# Substitutions in a minibinder modelled against methylmalonyl-CoA mutase

A phenylalanine in a surface loop, set between an arginine and an aspartate, was the most distinctive residue of the site examined here. The target was a sequence from the methylmalonyl-CoA mutase of Thermodesulfobacteriota, possibly a single domain of the enzyme, and the binder was an 86-residue helical miniprotein. All structures and binding outcomes came from computational prediction, and none was measured.

Target sequence: MGEKKIRILLTIARFDGHDRGVRQLARKLRDFGMEVIFTRFVLPRDVVTSAIQEDVDVVGISFSVGGHKSITSETIKGLRESKRGDILVIVGGVVPDDDVPELIRMGVGKTFGPGSSAADITQYIKDHVASVRE

Starting binder sequence: MRLTRRDKARRKAVRVLEEMLSEARDPKVKELVEDLLELAEHGFLNSEALAAVASRIRGRSREDYDKFSKRLNELIEEYRKVEKEE

This is the structural model for those sequences.
């Protein structure tokens, strides 16, 4: 059985200078066998466009400078409007605990705070990606 | 047409950021200001993004920061007020 690699778009705001953690996560996810596309966005539509063009299974959005609710909401909305609501969305970085329930209600699969292990993130992705189903 | 406080803050931010963009000399500062302007134009600007970019401008170009710091601080305070109202 030929297994398809899980493709993840890992992205962060272009103006956010705190990108070391997400770049290191990109490397670690590749070590776990994922195909990782790292991009920078300004608007939610940039995330949606990249996800569609790259035909990804997962979108991971890293936040350290706010906007996690509005940007994530518009990203999920845009994916659904493009008939790609099947793409798993995860959110990481600095996300206040009080905001997590709202993000989950929007359709975020899970949030991952600072210090979350790449192994745990990988396992979550493997367990929840719809397109791995063959 | 009645403008919300958020709409007024957004319109001010667009005007101020356009002025800053025309005055910026450092290429990276121009990019950071362009990013803030695009956020403001589409309704995604917030006080945290403004503060983060202000810090990056200061670290990147003291000359540009000295020109912009007062205006950036005013925008930050305007957005903080709006954000407290939800």
């Amino acid at each position: 059985m030929g297994e398809k690699k899980i493709r993840i778009l890992l992205t962060i705001a272009r103006f956010d200078g705190h990108d070391r953690g997400v770049r290191q996560l990109a490397r670690k996810l590749r070590d776990f066998g994922m195909e990782v596309i790292f991009t920078r966005f300004v608007l939610p539509r940039d995330v949606v466009t990249s996800a569609i063009q790259e035909d990804v299974d997962v979108v991971g959005i890293s936040f350290s400078v706010g906007g996690h609710k509005s940007i994530t909401s518009e990203t999920i909305k845009g994916l659904r409007e493009s008939k790609r609501g099947d793409i798993l969305v995860i959110v990481g970085g600095v996300v206040p605990d009080d905001d997590v329930p709202e993000l989950i209600r929007m359709g975020v699969g899970k949030t991952f705070g600072p210090g979350s292990s790449a192994a745990d993130i990988t396992q979550y992705i493997k367990d929840h990606v719809a397109s791995v189903r063959e | 047409m009645r403008l919300t406080r958020r709409d007024k803050a957004r319109r001010k931010a667009v005007r101020v950021l356009e002025e800053m963009l025309s005055e910026a000399r450092d290429p990276k500062v121009k990019e950071l200001v362009e990013d803030l302007l695009e956020l403001a134009e589409h309704g995604f600007l917030n006080s945290e993004a403004l503060a983060a970019v202000a810090s990056r401008i200061r670290g990147r170009s003291r000359e540009d920061y000295d020109k912009f710091s007062k205006r950036l601080n005013e925008l930050i305070e305007e957005y903080r007020k709006v954000e407290k109202e939800e």

In the starting model, the binder's second and third helices surrounded this residue, target Phe15, while the loop joining them lay against target Leu43, Pro44, Ser70 and Glu74. Each step was made on the best design so far, termed the reference, and compared with it.

## Ala52 to Ile

Binder Ala52, in the third helix, touched target Val65. Under its substitution by Ile, predicted affinity moved downward, and the reference was kept. Ile52 reached target Phe15 as well as Val65, but binder Asp35 lost Phe15 and binder Glu48 stopped packing on target Gly66. A rigid, β-branched side chain may have gained its contact by displacing others.

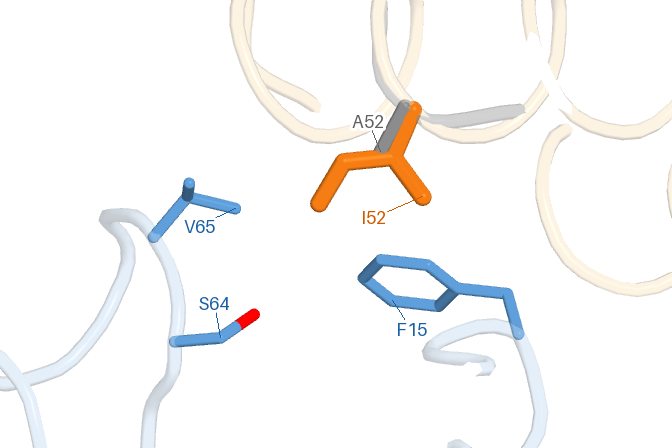
Binder Ala52 to Ile, with the old side chain in gray, the new one in orange and target Phe15, Ser64 and Val65 in blue. Only one of the repeated predictions is pictured each time, with dashes for its possible hydrogen bonds; a bond that most other predictions lack is treated as absent in the text.

## Leu39 to Phe and Phe44 to Tyr

Binder Leu39, in the second helix, packed on target Phe15, and binder Phe44, in the loop, lay against target Leu43, Pro44, Ser70 and Glu74. Their joint replacement by Phe and Tyr tended to worsen modelled binding and was dropped. Phe39 added target Ile71, but Tyr44 lost Ser70, and binder Glu38 and Glu48 lost packing on target Leu43 and Gly66, respectively. Either larger side chain could have crowded the interface.

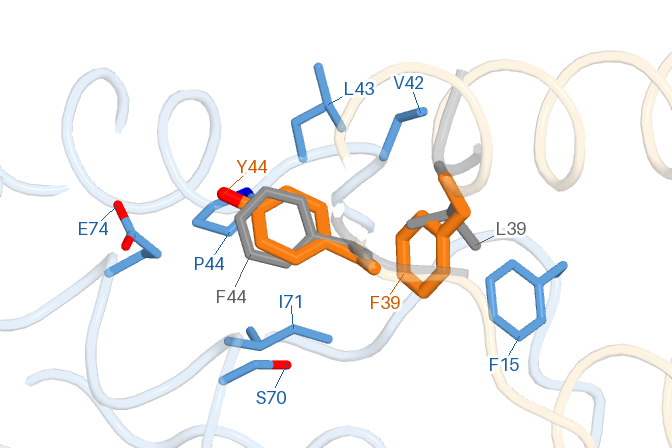
Binder Leu39 to Phe and Phe44 to Tyr, with target Phe15, Val42, Leu43, Pro44, Ser70, Ile71 and Glu74.

## Glu38 to Ser and Arg56 to Val

Binder Glu38, in the second helix, rested on target Val42 and Leu43. Binder Arg56, in the third, hydrogen-bonded to the backbone of target Phe15 and packed on Gly17. Shortening them to Ser and Val was predicted to make a looser binder than the reference, which stood. Ser38 only grazed its former partners, and Val56 made no lasting contact. Both probably lacked reach, although their effects were not separated.

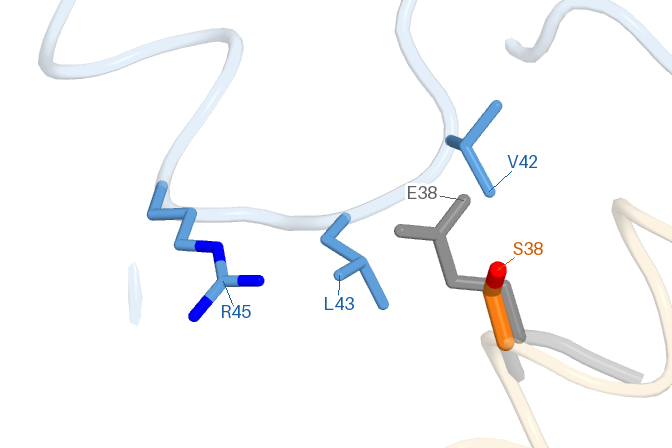
Binder Glu38 to Ser, with target Val42, Leu43 and Arg45.

## Arg56 to Lys

This substitution kept the positive charge at binder position 56, where Arg met the Phe15 backbone and Gly17 of the target. Predicted binding was sharply down against the reference, and Arg was retained. Lys56 preserved the hydrogen bond but lost Gly17, and binder Glu31 no longer packed on target Arg14. Charge alone seemed insufficient; the flat guanidinium group of Arg may lie against a glycine-containing loop as a small amine cannot.

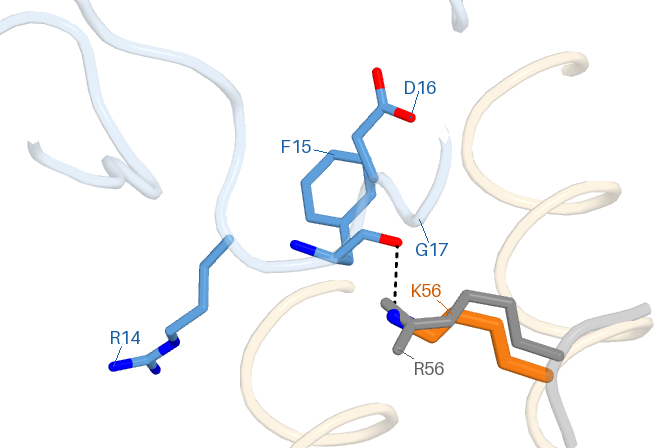
Binder Arg56 to Lys, with target Arg14, Phe15, Asp16 and Gly17.

## Asn46 to Phe and Glu48 to Gly

Binder Asn46, in the loop, only brushed target Val65, Gly66 and Gly67. Binder Glu48, in the third helix, packed on Val65 and Gly66 and hydrogen-bonded to the Gly66 backbone. According to the model, substituting Phe and Gly probably raised affinity, and this design became the reference.

Phe46 packed on target Phe15 and on Val65 through Gly67, whereas Gly48 scarcely met Val65. The backbone hydrogen bond from binder Arg56 shifted to target Arg14. Glycines leave their backbone accessible to a flat ring, so the new packing plausibly outweighed the loss of Glu48, although neither substitution was made alone.

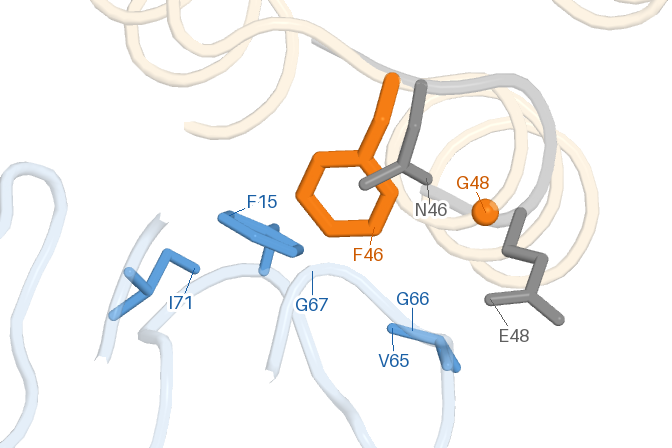
Binder Asn46 to Phe and Glu48 to Gly, with target Phe15, Val65, Gly66, Gly67 and Ile71.

## His42 to Asn and Phe44 to Leu

Binder His42, at the end of the second helix, touched target Leu43, and binder Phe44 now rested on target Pro44 and Glu74. Changing them to Asn and Leu was a likely improvement in predicted binding, and both were carried forward. Asn42 kept Leu43 and gained a hydrogen bond to target Arg45, while Leu44 kept only Pro44. The added polar contact, a better fit of the smaller Leu, or both could have been responsible.

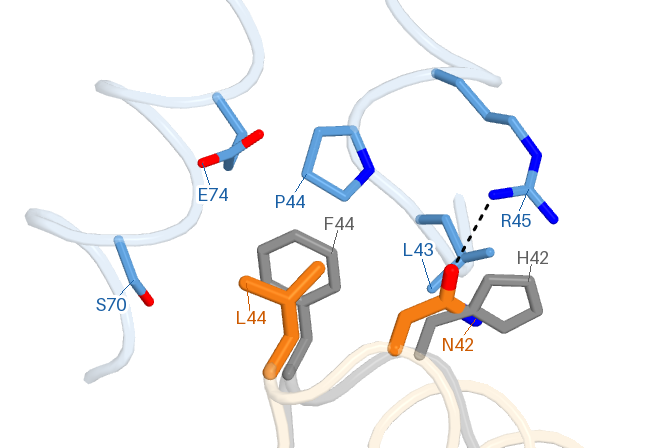
Binder His42 to Asn and Phe44 to Leu, with target Leu43, Pro44, Arg45, Ser70 and Glu74.

## Leu44 to Phe and Phe46 to Pro

In the binder loop, Leu44 touched target Pro44, and Phe46 spanned target Phe15, Val65, Gly66, Gly67 and Ile71. With Phe at 44 and Pro at 46, computed affinity fell steeply, and the reference was unchanged. Phe44 regained target Ser70 and Glu74, but Pro46 held only the glycines, and the hydrogen bonds from binder Asn42 and Arg56 to target Arg45 and Arg14 disappeared. Proline may have both vacated a hydrophobic site and reshaped the loop.

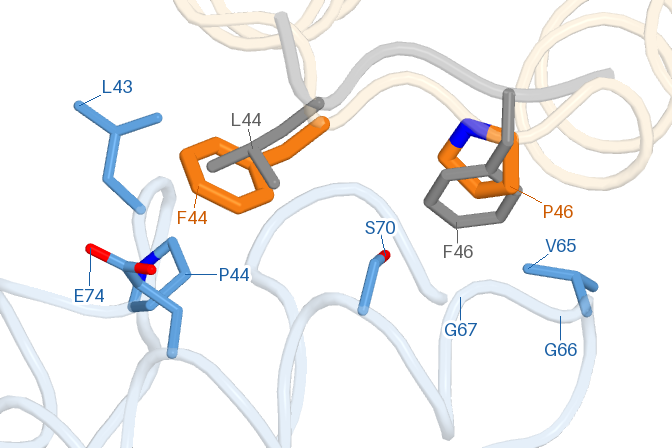
Binder Leu44 to Phe and Phe46 to Pro, with target Leu43, Pro44, Val65, Gly66, Gly67, Ser70 and Glu74.

## Ala52 to Met

Binder Ala52 still contacted only target Val65. Its substitution by Met tended to improve predicted binding and gave a new reference. Met52 kept Val65 and extended to target Phe15, Asp16 and His18, with no losses elsewhere. Unlike the Ile tried on the starting design, Met is unbranched and flexible, which probably let it reach between the two target loops without disturbing its neighbours.

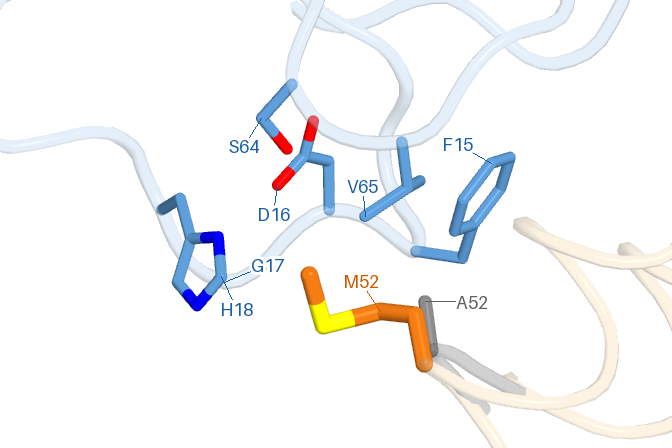
Binder Ala52 to Met, with target Phe15, Asp16, Gly17, His18, Ser64 and Val65.

## Asn42 to Ile and Ala49 to Ile

Binder Asn42 packed on target Leu43 and hydrogen-bonded to Arg45, and binder Ala49, in the third helix, sat against target Phe15. Placing Ile at both positions was expected to make a much looser binder, so neither was kept. Both retained their packing partners, but Ile42 could not form the hydrogen bond. Binder Phe46 also left target Phe15, Val65 and Gly66 and picked up Ser70, suggesting that bulk at nearby position 49 had pushed it aside.

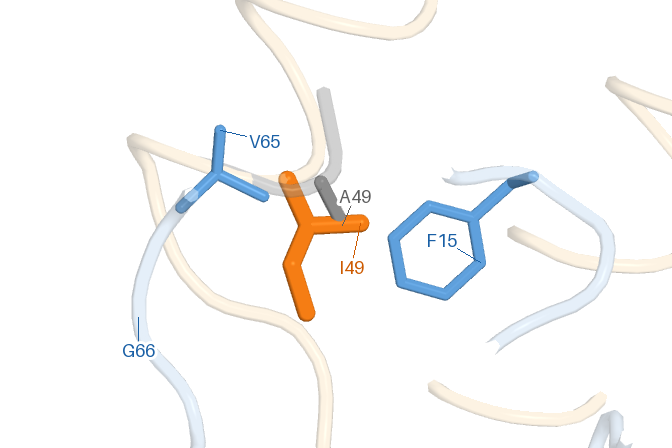
Binder Ala49 to Ile, with target Phe15, Val65 and Gly66.

## Asp35 to Tyr and Arg56 to Asn

Binder Asp35, in the second helix, formed a salt bridge with target Arg14 and touched Val42; binder Arg56 again met the Phe15 backbone and Gly17. With Tyr and Asn in their places, modelled binding was far below that of the reference, which was retained. Tyr35 packed on target Phe15 and Val42 without the salt bridge, and Asn56 hardly reached Phe15. Binder Leu39 and Phe46 lost Phe15, and binder Glu31 lost its packing on Arg14. Removing polar anchors on both sides of Phe15 probably unsettled the packing around it.

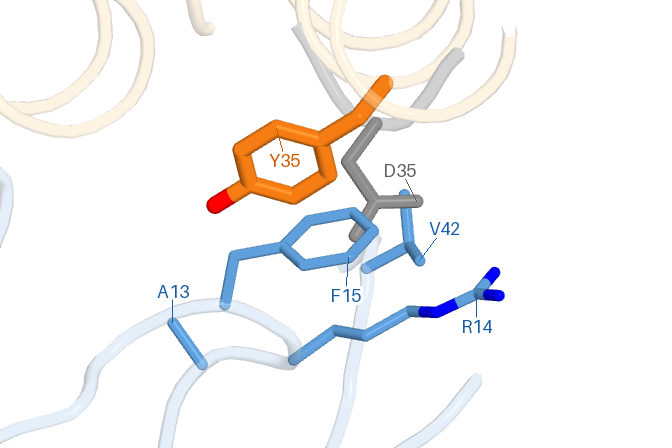
Binder Asp35 to Tyr, with target Ala13, Arg14, Phe15 and Val42.

## Lys28 to Glu

Binder Lys28, in the second helix, had no persistent contact with the target. The model indicated that substitution by Glu probably left affinity unaltered, and it was not adopted. Glu28 likewise found no partner, although binder Arg56 gained packing on target Phe15. The position was presumably too distant for a charge reversal to matter.

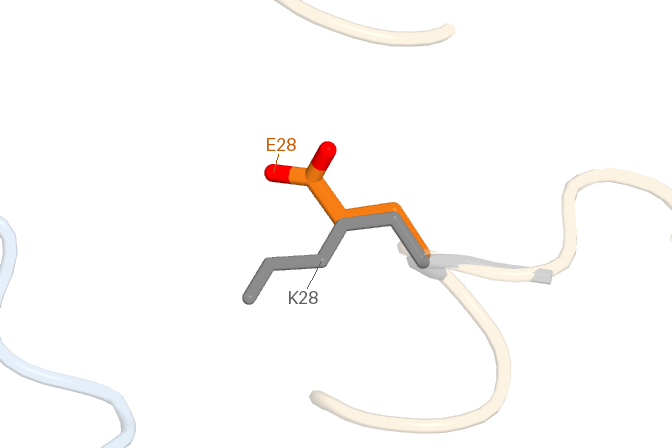
Binder Lys28 to Glu, with no target residue close enough to be drawn.

## Met52 to Ser

Binder Met52 lay against target Phe15, Asp16, His18 and Val65. Substitution by Ser was a likely setback for predicted binding, and Met stayed. Ser52 kept Val65 and hydrogen-bonded to the Phe15 backbone, but no longer reached Asp16 or His18. The new bond apparently did not repay the lost packing.

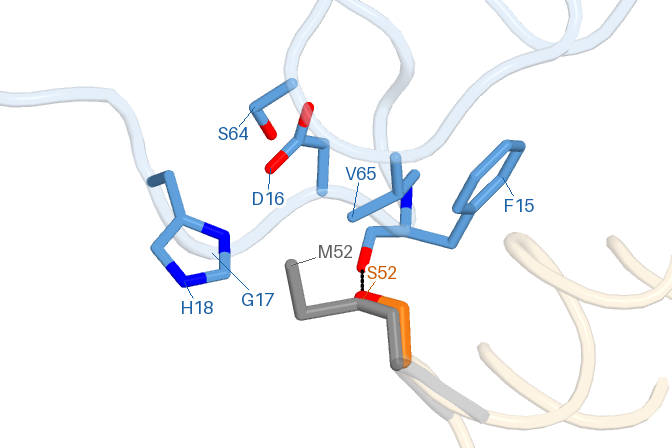
Binder Met52 to Ser, with target Phe15, Asp16, Gly17, His18, Ser64 and Val65.

## Leu39 to Asp and Met52 to Glu

Binder Leu39 and Met52 both packed on target Phe15, with Met52 also covering Asp16, His18 and Val65. Under substitution by Asp and Glu, predicted affinity dropped sharply, and the reference stood. The variant could not be placed reliably on the target, so its contacts were unknown. Burying carboxylates beside an aromatic ring would be costly, and Glu52 might also have been repelled by target Asp16.

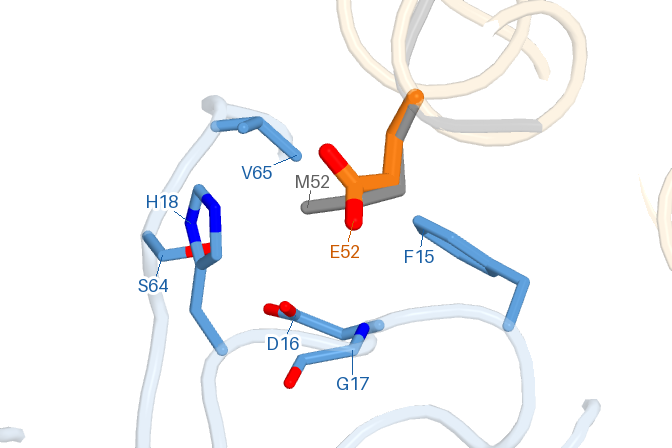
Binder Met52 to Glu, with the variant laid onto the earlier design's pose beside target Phe15, Asp16, Gly17, His18, Ser64 and Val65.

## Asn42 to Glu

Binder Asn42 touched target Leu43 and hydrogen-bonded to Arg45. Substitution by Glu tended to leave computed binding where it was, and Asn remained. Glu42 kept Leu43 and formed a salt bridge with Arg45. A charged pair costs more to desolvate, which may explain why it offered no advantage over the neutral bond.

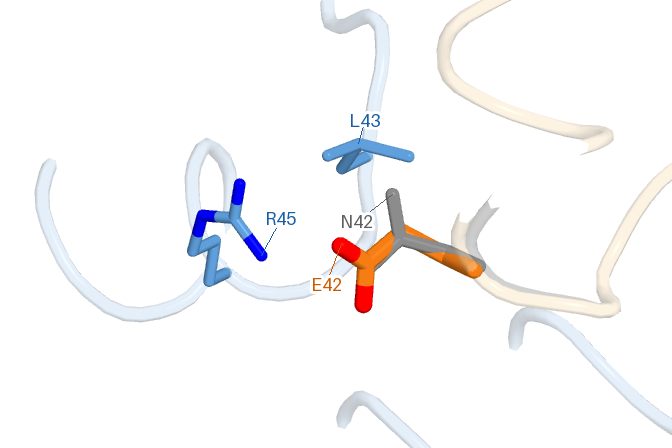
Binder Asn42 to Glu, with target Leu43 and Arg45.

## Glu31 to Tyr and Phe46 to Pro

Binder Glu31, in the second helix, packed on target Arg14 and formed a salt bridge with it, while binder Phe46 covered target Phe15, Val65 through Gly67, and Ile71. Introducing Tyr and Pro was predicted to make a looser binder, and both were discarded. Tyr31 kept the packing without the salt bridge. As before, Pro46 touched only the glycines, and binder Asn42 lost its bond to target Arg45. The recurrence implicated proline, although Tyr31 may have contributed.

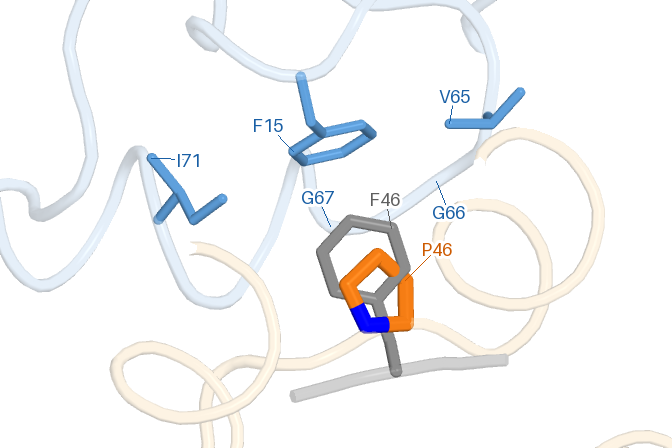
Binder Phe46 to Pro, with target Phe15, Val65, Gly66, Gly67 and Ile71.

## Leu44 to Ser

Binder Leu44 rested on target Pro44 and Ser70. With Ser in its place, predicted binding was down against the reference, and Leu was kept. Ser44 gave up both contacts and hydrogen-bonded to target Glu74, while binder Leu39 gained target Leu43. Nonpolar cover of the target proline appeared to be worth more than the hydrogen bond.

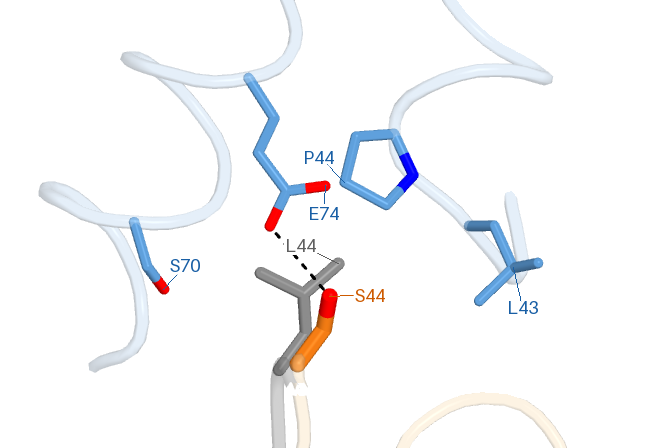
Binder Leu44 to Ser, with target Leu43, Pro44, Ser70 and Glu74.

## The final design

The best design carried His42 to Asn, Phe44 to Leu, Asn46 to Phe, Glu48 to Gly and Ala52 to Met. It was predicted to bind far better than the starting design, and its interface was modelled with confidence.

Final binder sequence: MRLTRRDKARRKAVRVLEEMLSEARDPKVKELVEDLLELAENGLLFSGALAMVASRIRGRSREDYDKFSKRLNELIEEYRKVEKEE

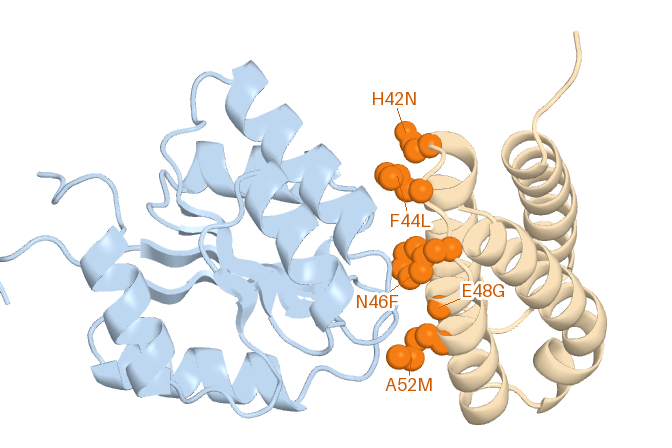
The final complex, with the target in pale blue, the binder in pale orange and the side chains that differ from the start as orange spheres.

## What the predictions favored

The predictions favored a nonpolar enclosure for target Phe15, built from binder Leu32, Leu39, Phe46, Ala49, Met52 and Val53. The best designs had an aromatic ring at binder position 46, across target Val65 to Gly67, introduced together with Gly48. Position 52 preferred a long, flexible side chain reaching target Asp16 and His18, and position 44 favored nonpolar packing on target Pro44.

Around this core, the favored arrangement had binder Arg56 against the target's Phe15 backbone and Gly17, acidic residues at binder positions 31 and 35 facing target Arg14, and binder Glu38 on target Val42. Either Asn or Glu at binder position 42 served as a partner for target Arg45.

Single substitutions argued against Lys at binder position 56, Ile or Ser at 52, and Ser at 44. Paired substitutions, whose effects could not be separated, also cautioned against Pro at 46, added bulk at 35, 39 or 49, short side chains at 38 or 56, and acids at 39 and 52 beside target Phe15.